# Nanobody design against a DUF2325 protein

The target is a DUF2325 domain-containing protein from Myxococcota, possibly a single domain of a longer chain. The site spans a helix, the neighbouring strands and their loops, with part of a second helix alongside. All structures and outcomes here are computed predictions that no experiment has checked.

Target sequence: MPPSKSAEPSTVLLLGGKGGLLRHYRDAVEEQGYKLRYFEKRLPSNQRRTLGKVALVVVMVNMMSHALLNQAREAADEGASVVYLKTASVSALRDALSRRA

Starting nanobody: EVQLQASGGGFVQPGGSLRLSCAASGSIFSYFPMGWFRQAPGKEREFVSAISSKSSGTSYYADSVKGRFTISRDNSKNTVYLQMNSLRAEDTATYYCAPASLGTTDYYYDYWGQGTQVTVSS

Modelled complex:
Amino acid sequence: MPPSKSAEPSTVLLLGGKGGLLRHYRDAVEEQGYKLRYFEKRLPSNQRRTLGKVALVVVMVNMMSHALLNQAREAADEGASVVYLKTASVSALRDALSRRA
Amino acid sequence: EVQLQASGGGFVQPGGSLRLSCAASGSIFSYFPMGWFRQAPGKEREFVSAISSKSSGTSYYADSVKGRFTISRDNSKNTVYLQMNSLRAEDTATYYCAPASLGTTDYYYDYWGQGTQVTVSS
Repeated sequence: MPPSKSAEPSTVLLLGGKGGLLRHYRDAVEEQGYKLRYFEKRLPSNQRRTLGKVALVVVMVNMMSHALLNQAREAADEGASVVYLKTASVSALRDALSRRA
Repeated sequence: EVQLQASGGGFVQPGGSLRLSCAASGSIFSYFPMGWFRQAPGKEREFVSAISSKSSGTSYYADSVKGRFTISRDNSKNTVYLQMNSLRAEDTATYYCAPASLGTTDYYYDYWGQGTQVTVSS
């Protein structure tokens, strides 16, 4: 169950999308009881180590750099829970998260 | 726009075989693990099989198809295949390909394409 009732909320890792929508992405993620970690263009290795427990990786397929594609692919191959969105819209993110609740 | 094109369906008698193909040419999805899903009339779409993004990668199967179906991929052609042997009436469904997550049955939220019909009947 994400998140724990007595601990910090689990993380949604959002890759790609539009950086100008960060506040809206965060609102959508927090509505479901998660915290957001967002990387628009790359995920440096030192920040990767700080992610903690990632409950879900959201991949905005049409708005991704090649560097992020490799990170998303590795996560999916390693058995992470991944949701693939073809748009960068906040409504698509919100809909995807509510479907998991 | 980029589409995942499933093909190879048809009519077959019980015990027969079919091979499905999923072309992902021009799609970023050829870069990811891929899966096969199916939906019979009146039922929810269900997971069938998935394969990692690597050409020699791990394959996963729903219990109902283990030993009968084999997933494979050819990354030089951006194509994923499903070899279906020993077909049964309960395999009748529309089959779809989509990017997969190997740790869950999550699927591509807003893109499923047309699929390909498989009908197993005497």

Numbering runs sequentially along each chain and follows no antibody scheme. Every replacement is in the binder, and each design is made from and compared with the parent sequence, the best one up to that point.

1. F29→W enlarges a CDR1 aromatic that only grazes target V61. The design is expected to bind about as well as the parent sequence, which stays. The tryptophan finds no lasting contact, so the larger ring seems to add nothing.

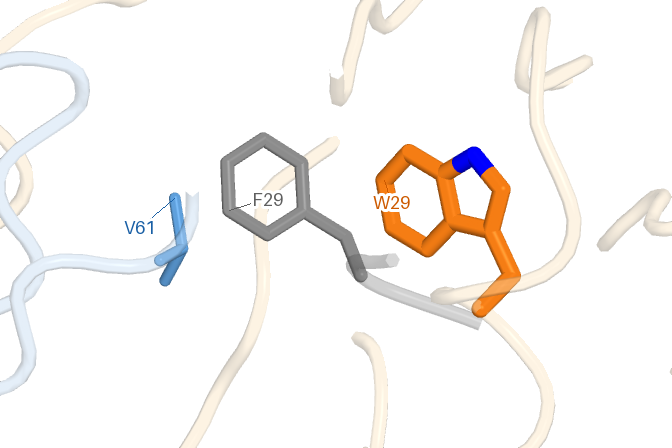
F29→W near target V61, with the old side chain in gray, the new one in orange and target residues in blue. Each close-up shows one of several predicted models, with close polar atoms joined by dashes; a bond that most other predictions lack is treated as absent in the text.

2. F32→L and S53→A come together. In CDR1, F32 packs against target L69, A72, R73 and Y84; in CDR2, S53 lies against target R73 and hydrogen-bonds to D77 through side chain and backbone. The pair is expected to give a weaker binder and is dropped. The model cannot place it reliably, and either the lost ring or the lost hydroxyl could be responsible.

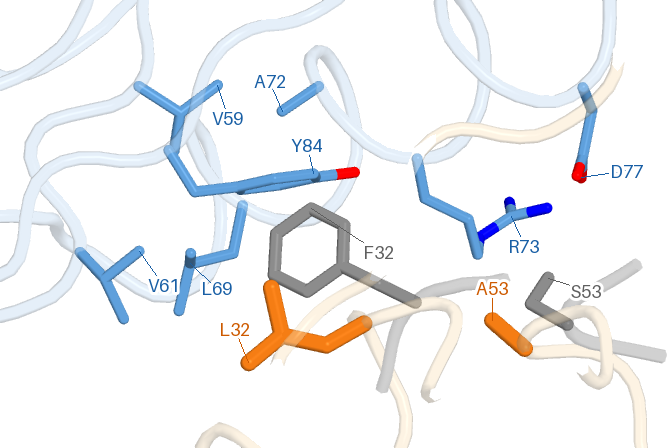
F32→L and S53→A with target L69, A72, R73, D77 and Y84.

3. L102→F and Y108→R both alter CDR3. L102 rests on target D77 and makes a backbone hydrogen bond with A76, while Y108 packs on target L85. A weaker binder is expected, with no dependable docking, and the parent sequence stands. Arginine may sit badly near target R99 and R100, but its effect cannot be separated from the phenylalanine's.

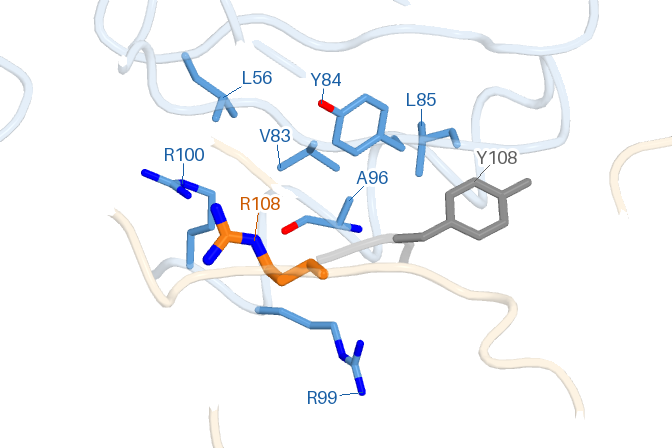
Y108→R overlaid on the parent pose, near target L85, R99 and R100.

4. S53→Q puts a longer polar side chain where serine meets target R73 and D77. This is expected to be a much weaker binder and is discarded. No clear binding mode emerges; the flexible amide probably cannot reproduce the short hydroxyl's bond to D77.

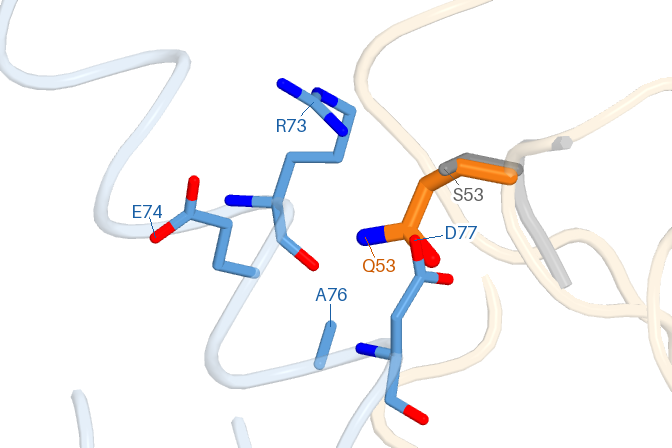
S53→Q overlaid on the parent pose, beside target R73 and D77.

5. P33→K replaces the CDR1 proline that packs on target A76. Expected binding falls sharply, so proline stays. The complex becomes uncertain, plausibly because lysine gives up both a compact nonpolar contact and the ring's restraint on the loop.

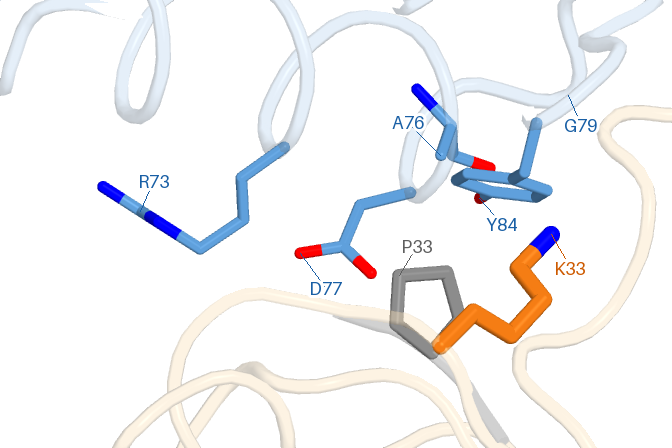
P33→K overlaid on the parent pose, near target R73, A76 and D77.

6. S52→L and S53→T change adjacent CDR2 serines, the first brushing target D77 and the second hydrogen-bonding to it. The design is expected to be a weaker binder and is set aside. Its placement is unresolved. Leucine beside a carboxylate or threonine's extra methyl could each disturb this polar patch.

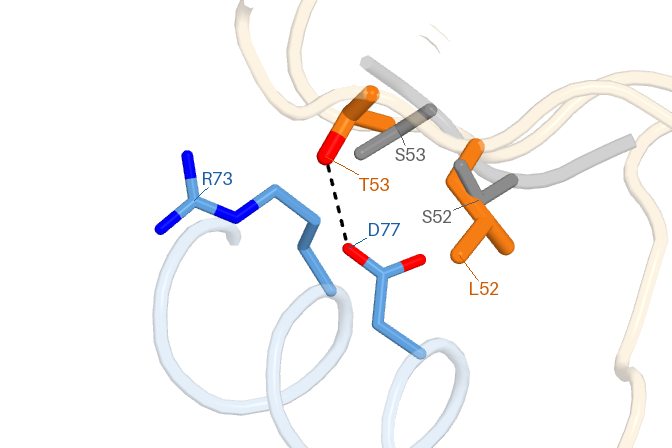
S52→L and S53→T with target R73 and D77.

7. G103→E adds a charged side chain where CDR3 lightly touches target G79. A far weaker binder is expected, and glycine is retained. With no trustworthy pose to inspect, I can only suggest that the loop needs glycine's flexibility, or that glutamate is repelled by nearby target E78.

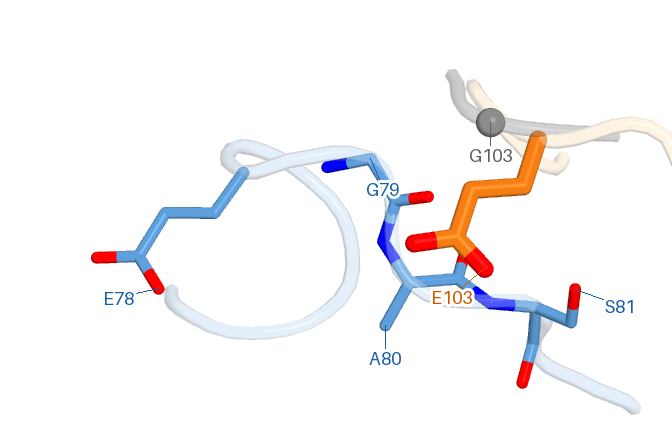
G103→E overlaid on the parent pose, near target E78, G79, A80 and S81.

8. P33→G removes the ring that sits on target A76. This too is expected to be a much weaker binder and goes no further. The model finds no settled arrangement. Since both lysine and glycine fare badly, proline's own shape and stiffness probably matter.

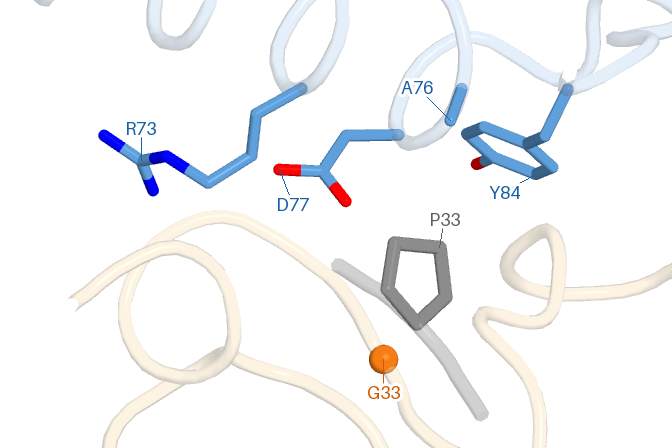
P33→G with target R73, A76, D77 and Y84.

9. S53→N offers a short amide in place of the hydroxyl that bonds to target D77. The expectation is a far weaker binder, leaving the parent sequence unchanged. Docking is again unreliable. As with glutamine, being able to donate a hydrogen bond does not seem sufficient, and geometry may count for more.

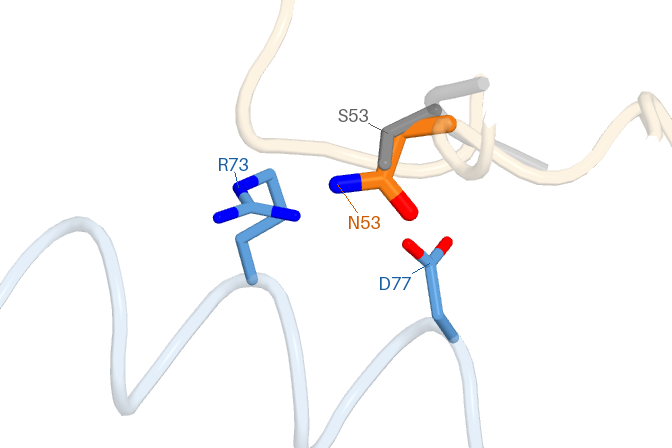
S53→N overlaid on the parent pose, beside target R73 and D77.

10. F29→V shrinks the residue that skims target V61. The design is expected to be a stronger binder and becomes the parent sequence. Valine has no persistent target contact here, though binder E1 gains a salt bridge to target K86. The local contacts do not explain the gain; a smaller residue may let CDR1 settle differently.

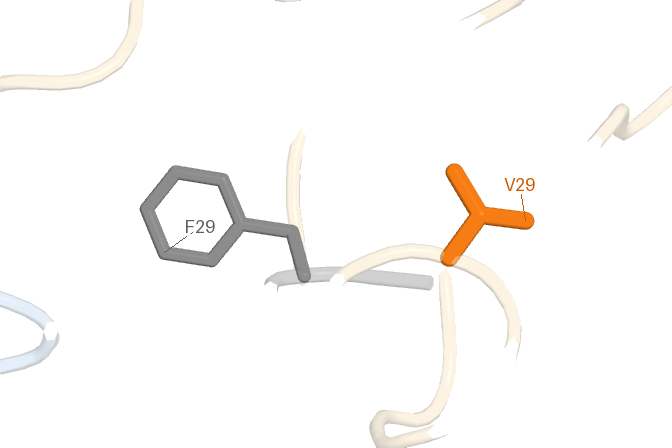
F29→V with the old binder overlaid on the new pose and no target residue close enough to draw.

11. L102→V shortens a CDR3 side chain that, in this parent sequence, packs on target D77. Expected binding is essentially unchanged, and leucine is kept. Valine still touches D77, and its backbone hydrogen-bonds to the backbone of target A76 and G79. Either aliphatic residue appears adequate.

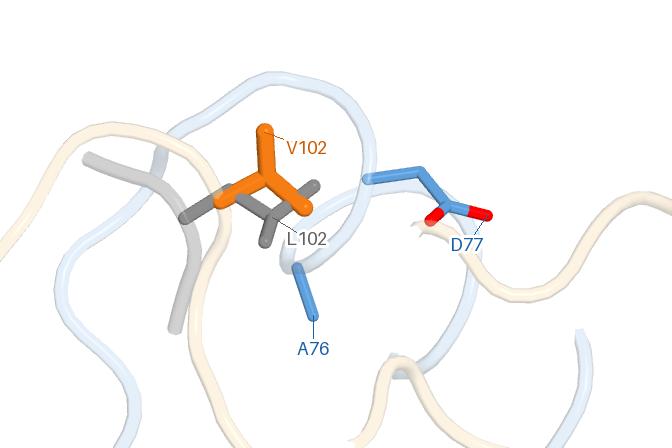
L102→V with target A76 and D77.

12. P99→I replaces the CDR3 proline lying against target Y84. The result is expected to be a much weaker binder and is not carried forward. No convincing complex forms in the model. Isoleucine is also nonpolar, so the loss likely reflects proline's shape or its hold on the backbone.

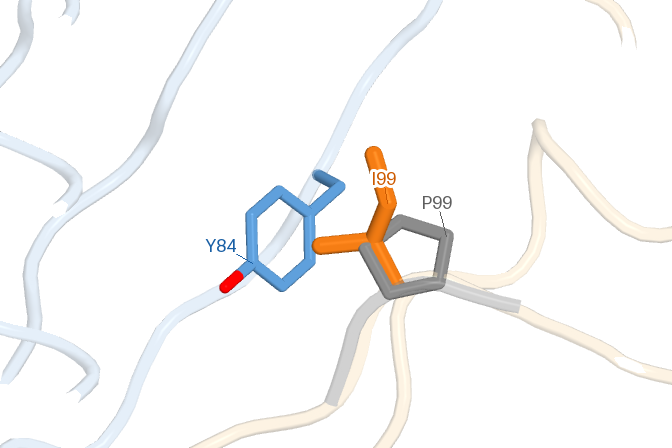
P99→I overlaid on the parent pose, beside target Y84.

13. D110→Q neutralizes a CDR3 residue that packs on target K86 and hydrogen-bonds to its backbone. A weaker binder is expected, so aspartate remains. Glutamine keeps the hydrogen bond but packs on target L85 instead. A short, negative side chain probably suits the neighbouring lysine better.

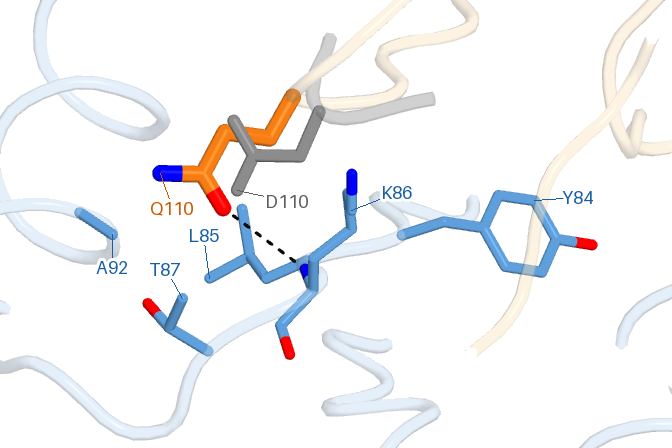
D110→Q with target Y84, L85 and K86.

14. Y31→L exchanges a CDR1 ring packed on target L69 for an aliphatic side chain. This design is expected to be a weaker binder and is dropped. Leucine loses L69 and only brushes target R73, suggesting that tyrosine's reach and broad face are needed to cover the helix.

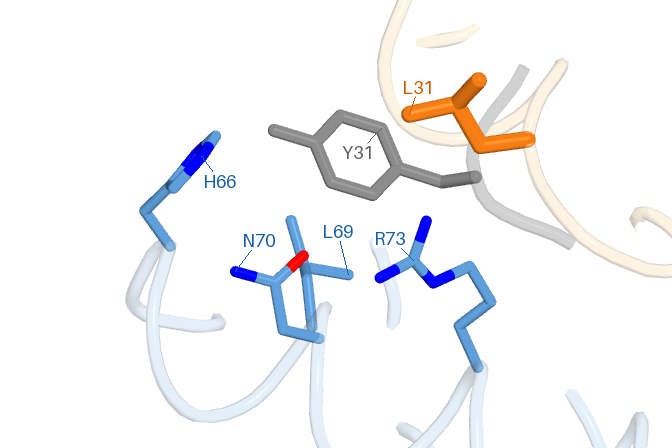
Y31→L with target H66, L69, N70 and R73.

15. P99→F places an aromatic ring where proline meets target Y84. It is expected to be a far weaker binder, and the parent sequence holds. The pose is uncertain, with no evidence of useful stacking. Taken with isoleucine, this suggests that hydrophobic bulk cannot substitute for proline.

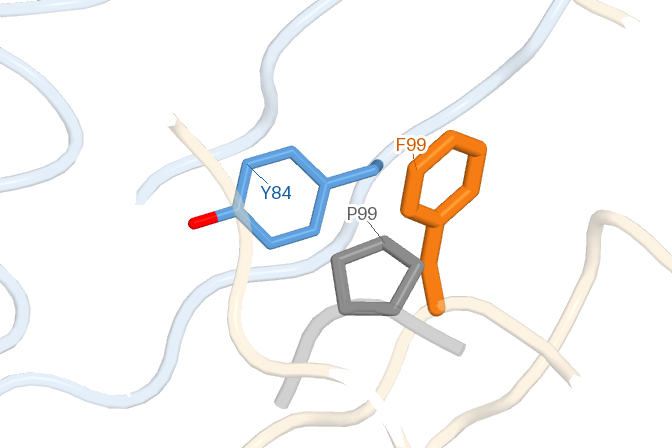
P99→F beside target Y84.

16. S53→Y and Y111→H change CDR2 and CDR3 together. S53 contacts target R73 and D77, and Y111 packs on target K86. The pair is expected to make a stronger binder, and both enter the parent sequence. Y53 gives up the side-chain bond to D77 but keeps the backbone one, packs on R73 and D77, and reaches target E74 with a hydrogen bond. H111 still packs on K86 and now hydrogen-bonds to it. Binder P33 and S101 also gain packing on target R73 and A76, respectively. Tyrosine may supply a broad face that the amides lacked, but neither replacement is tested alone, so the credit cannot be divided.

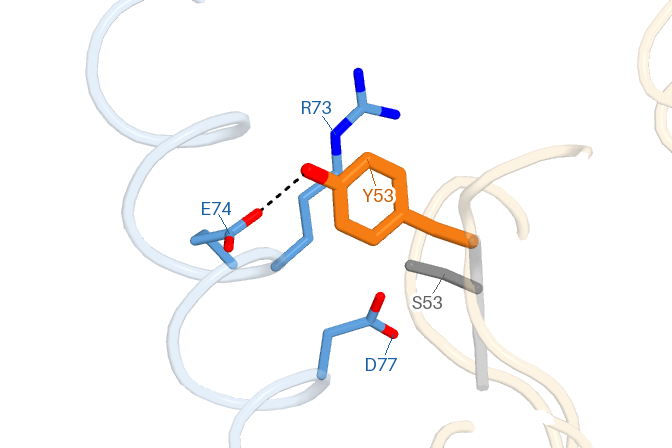
S53→Y with target R73, E74 and D77.

17. A100→V enlarges a CDR3 residue whose backbone hydrogen-bonds to target Y84. A stronger binder is expected, and this becomes the parent sequence. The bond persists, and binder S27 gains a hydrogen bond to target N62. Valine adds no direct contact to explain the gain, though its branched side chain may steady an extended backbone.

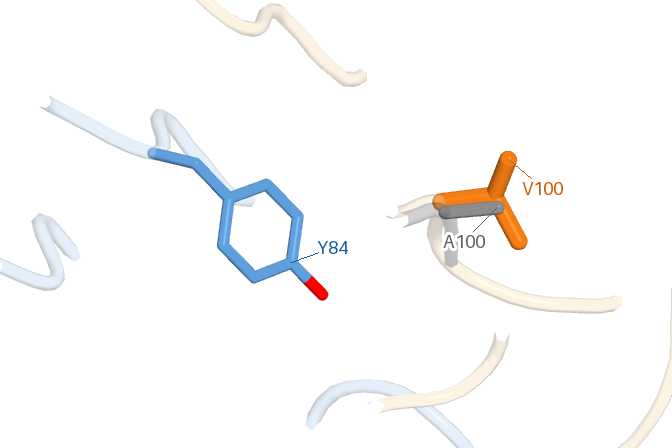
A100→V beside target Y84.

18. P33→G is tried in the current parent sequence, where proline packs on target R73, A76 and D77. It is expected to be a much weaker binder and is rejected. The model again cannot position it securely, so the intervening replacements do not appear to relieve the need for proline.

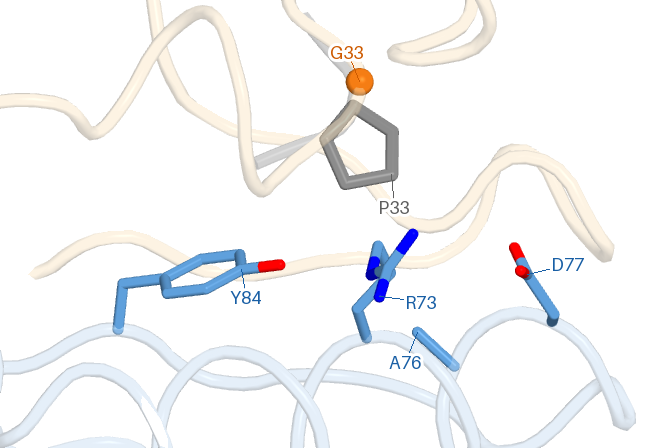
P33→G with target R73, A76, D77 and Y84.

The best is design 17, carrying F29→V, S53→Y, A100→V and Y111→H. It is expected to be a much stronger binder than the starting nanobody, and its interface is modelled with confidence.

Final nanobody: EVQLQASGGGFVQPGGSLRLSCAASGSIVSYFPMGWFRQAPGKEREFVSAISYKSSGTSYYADSVKGRFTISRDNSKNTVYLQMNSLRAEDTATYYCAPVSLGTTDYYYDHWGQGTQVTVSS

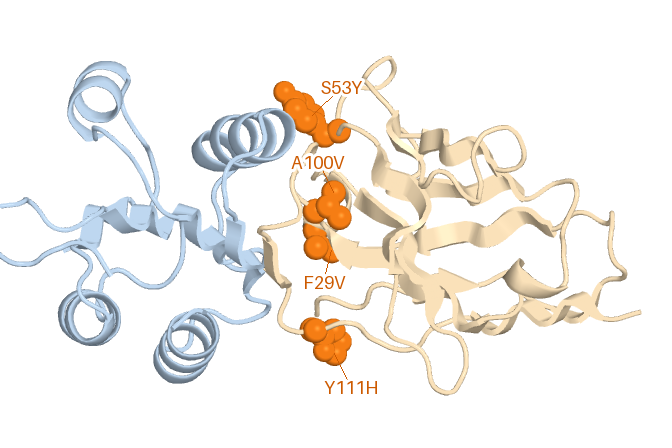
The final complex, with the target in pale blue, the binder in pale orange and side chains that differ from the start as orange spheres.

Against this target, the predictions favor aromatic cover on the helix and backbone pairing along the strand. Binder Y31 lies on target L69, and F32 sits among target V59, L69, A72, R73 and Y84. Binder Y108 and D110 pair with the backbone of target V82 and Y84, while D106 forms a salt bridge with target R100.

The favored binder keeps prolines at 33 and 99, glycine at 103 and aspartate at 110, with valine at 29 and 100 and either leucine or valine at 102. At the target's charged R73, E74 and D77 patch, the modelled preference is for a hydroxyl-bearing residue at binder 53: serine, or tyrosine when accompanied by histidine at 111 beside target K86. The predictions argue against replacing either proline, placing amides at 53 or glutamate at 103, and giving up the ring at 31 or the charge at 110.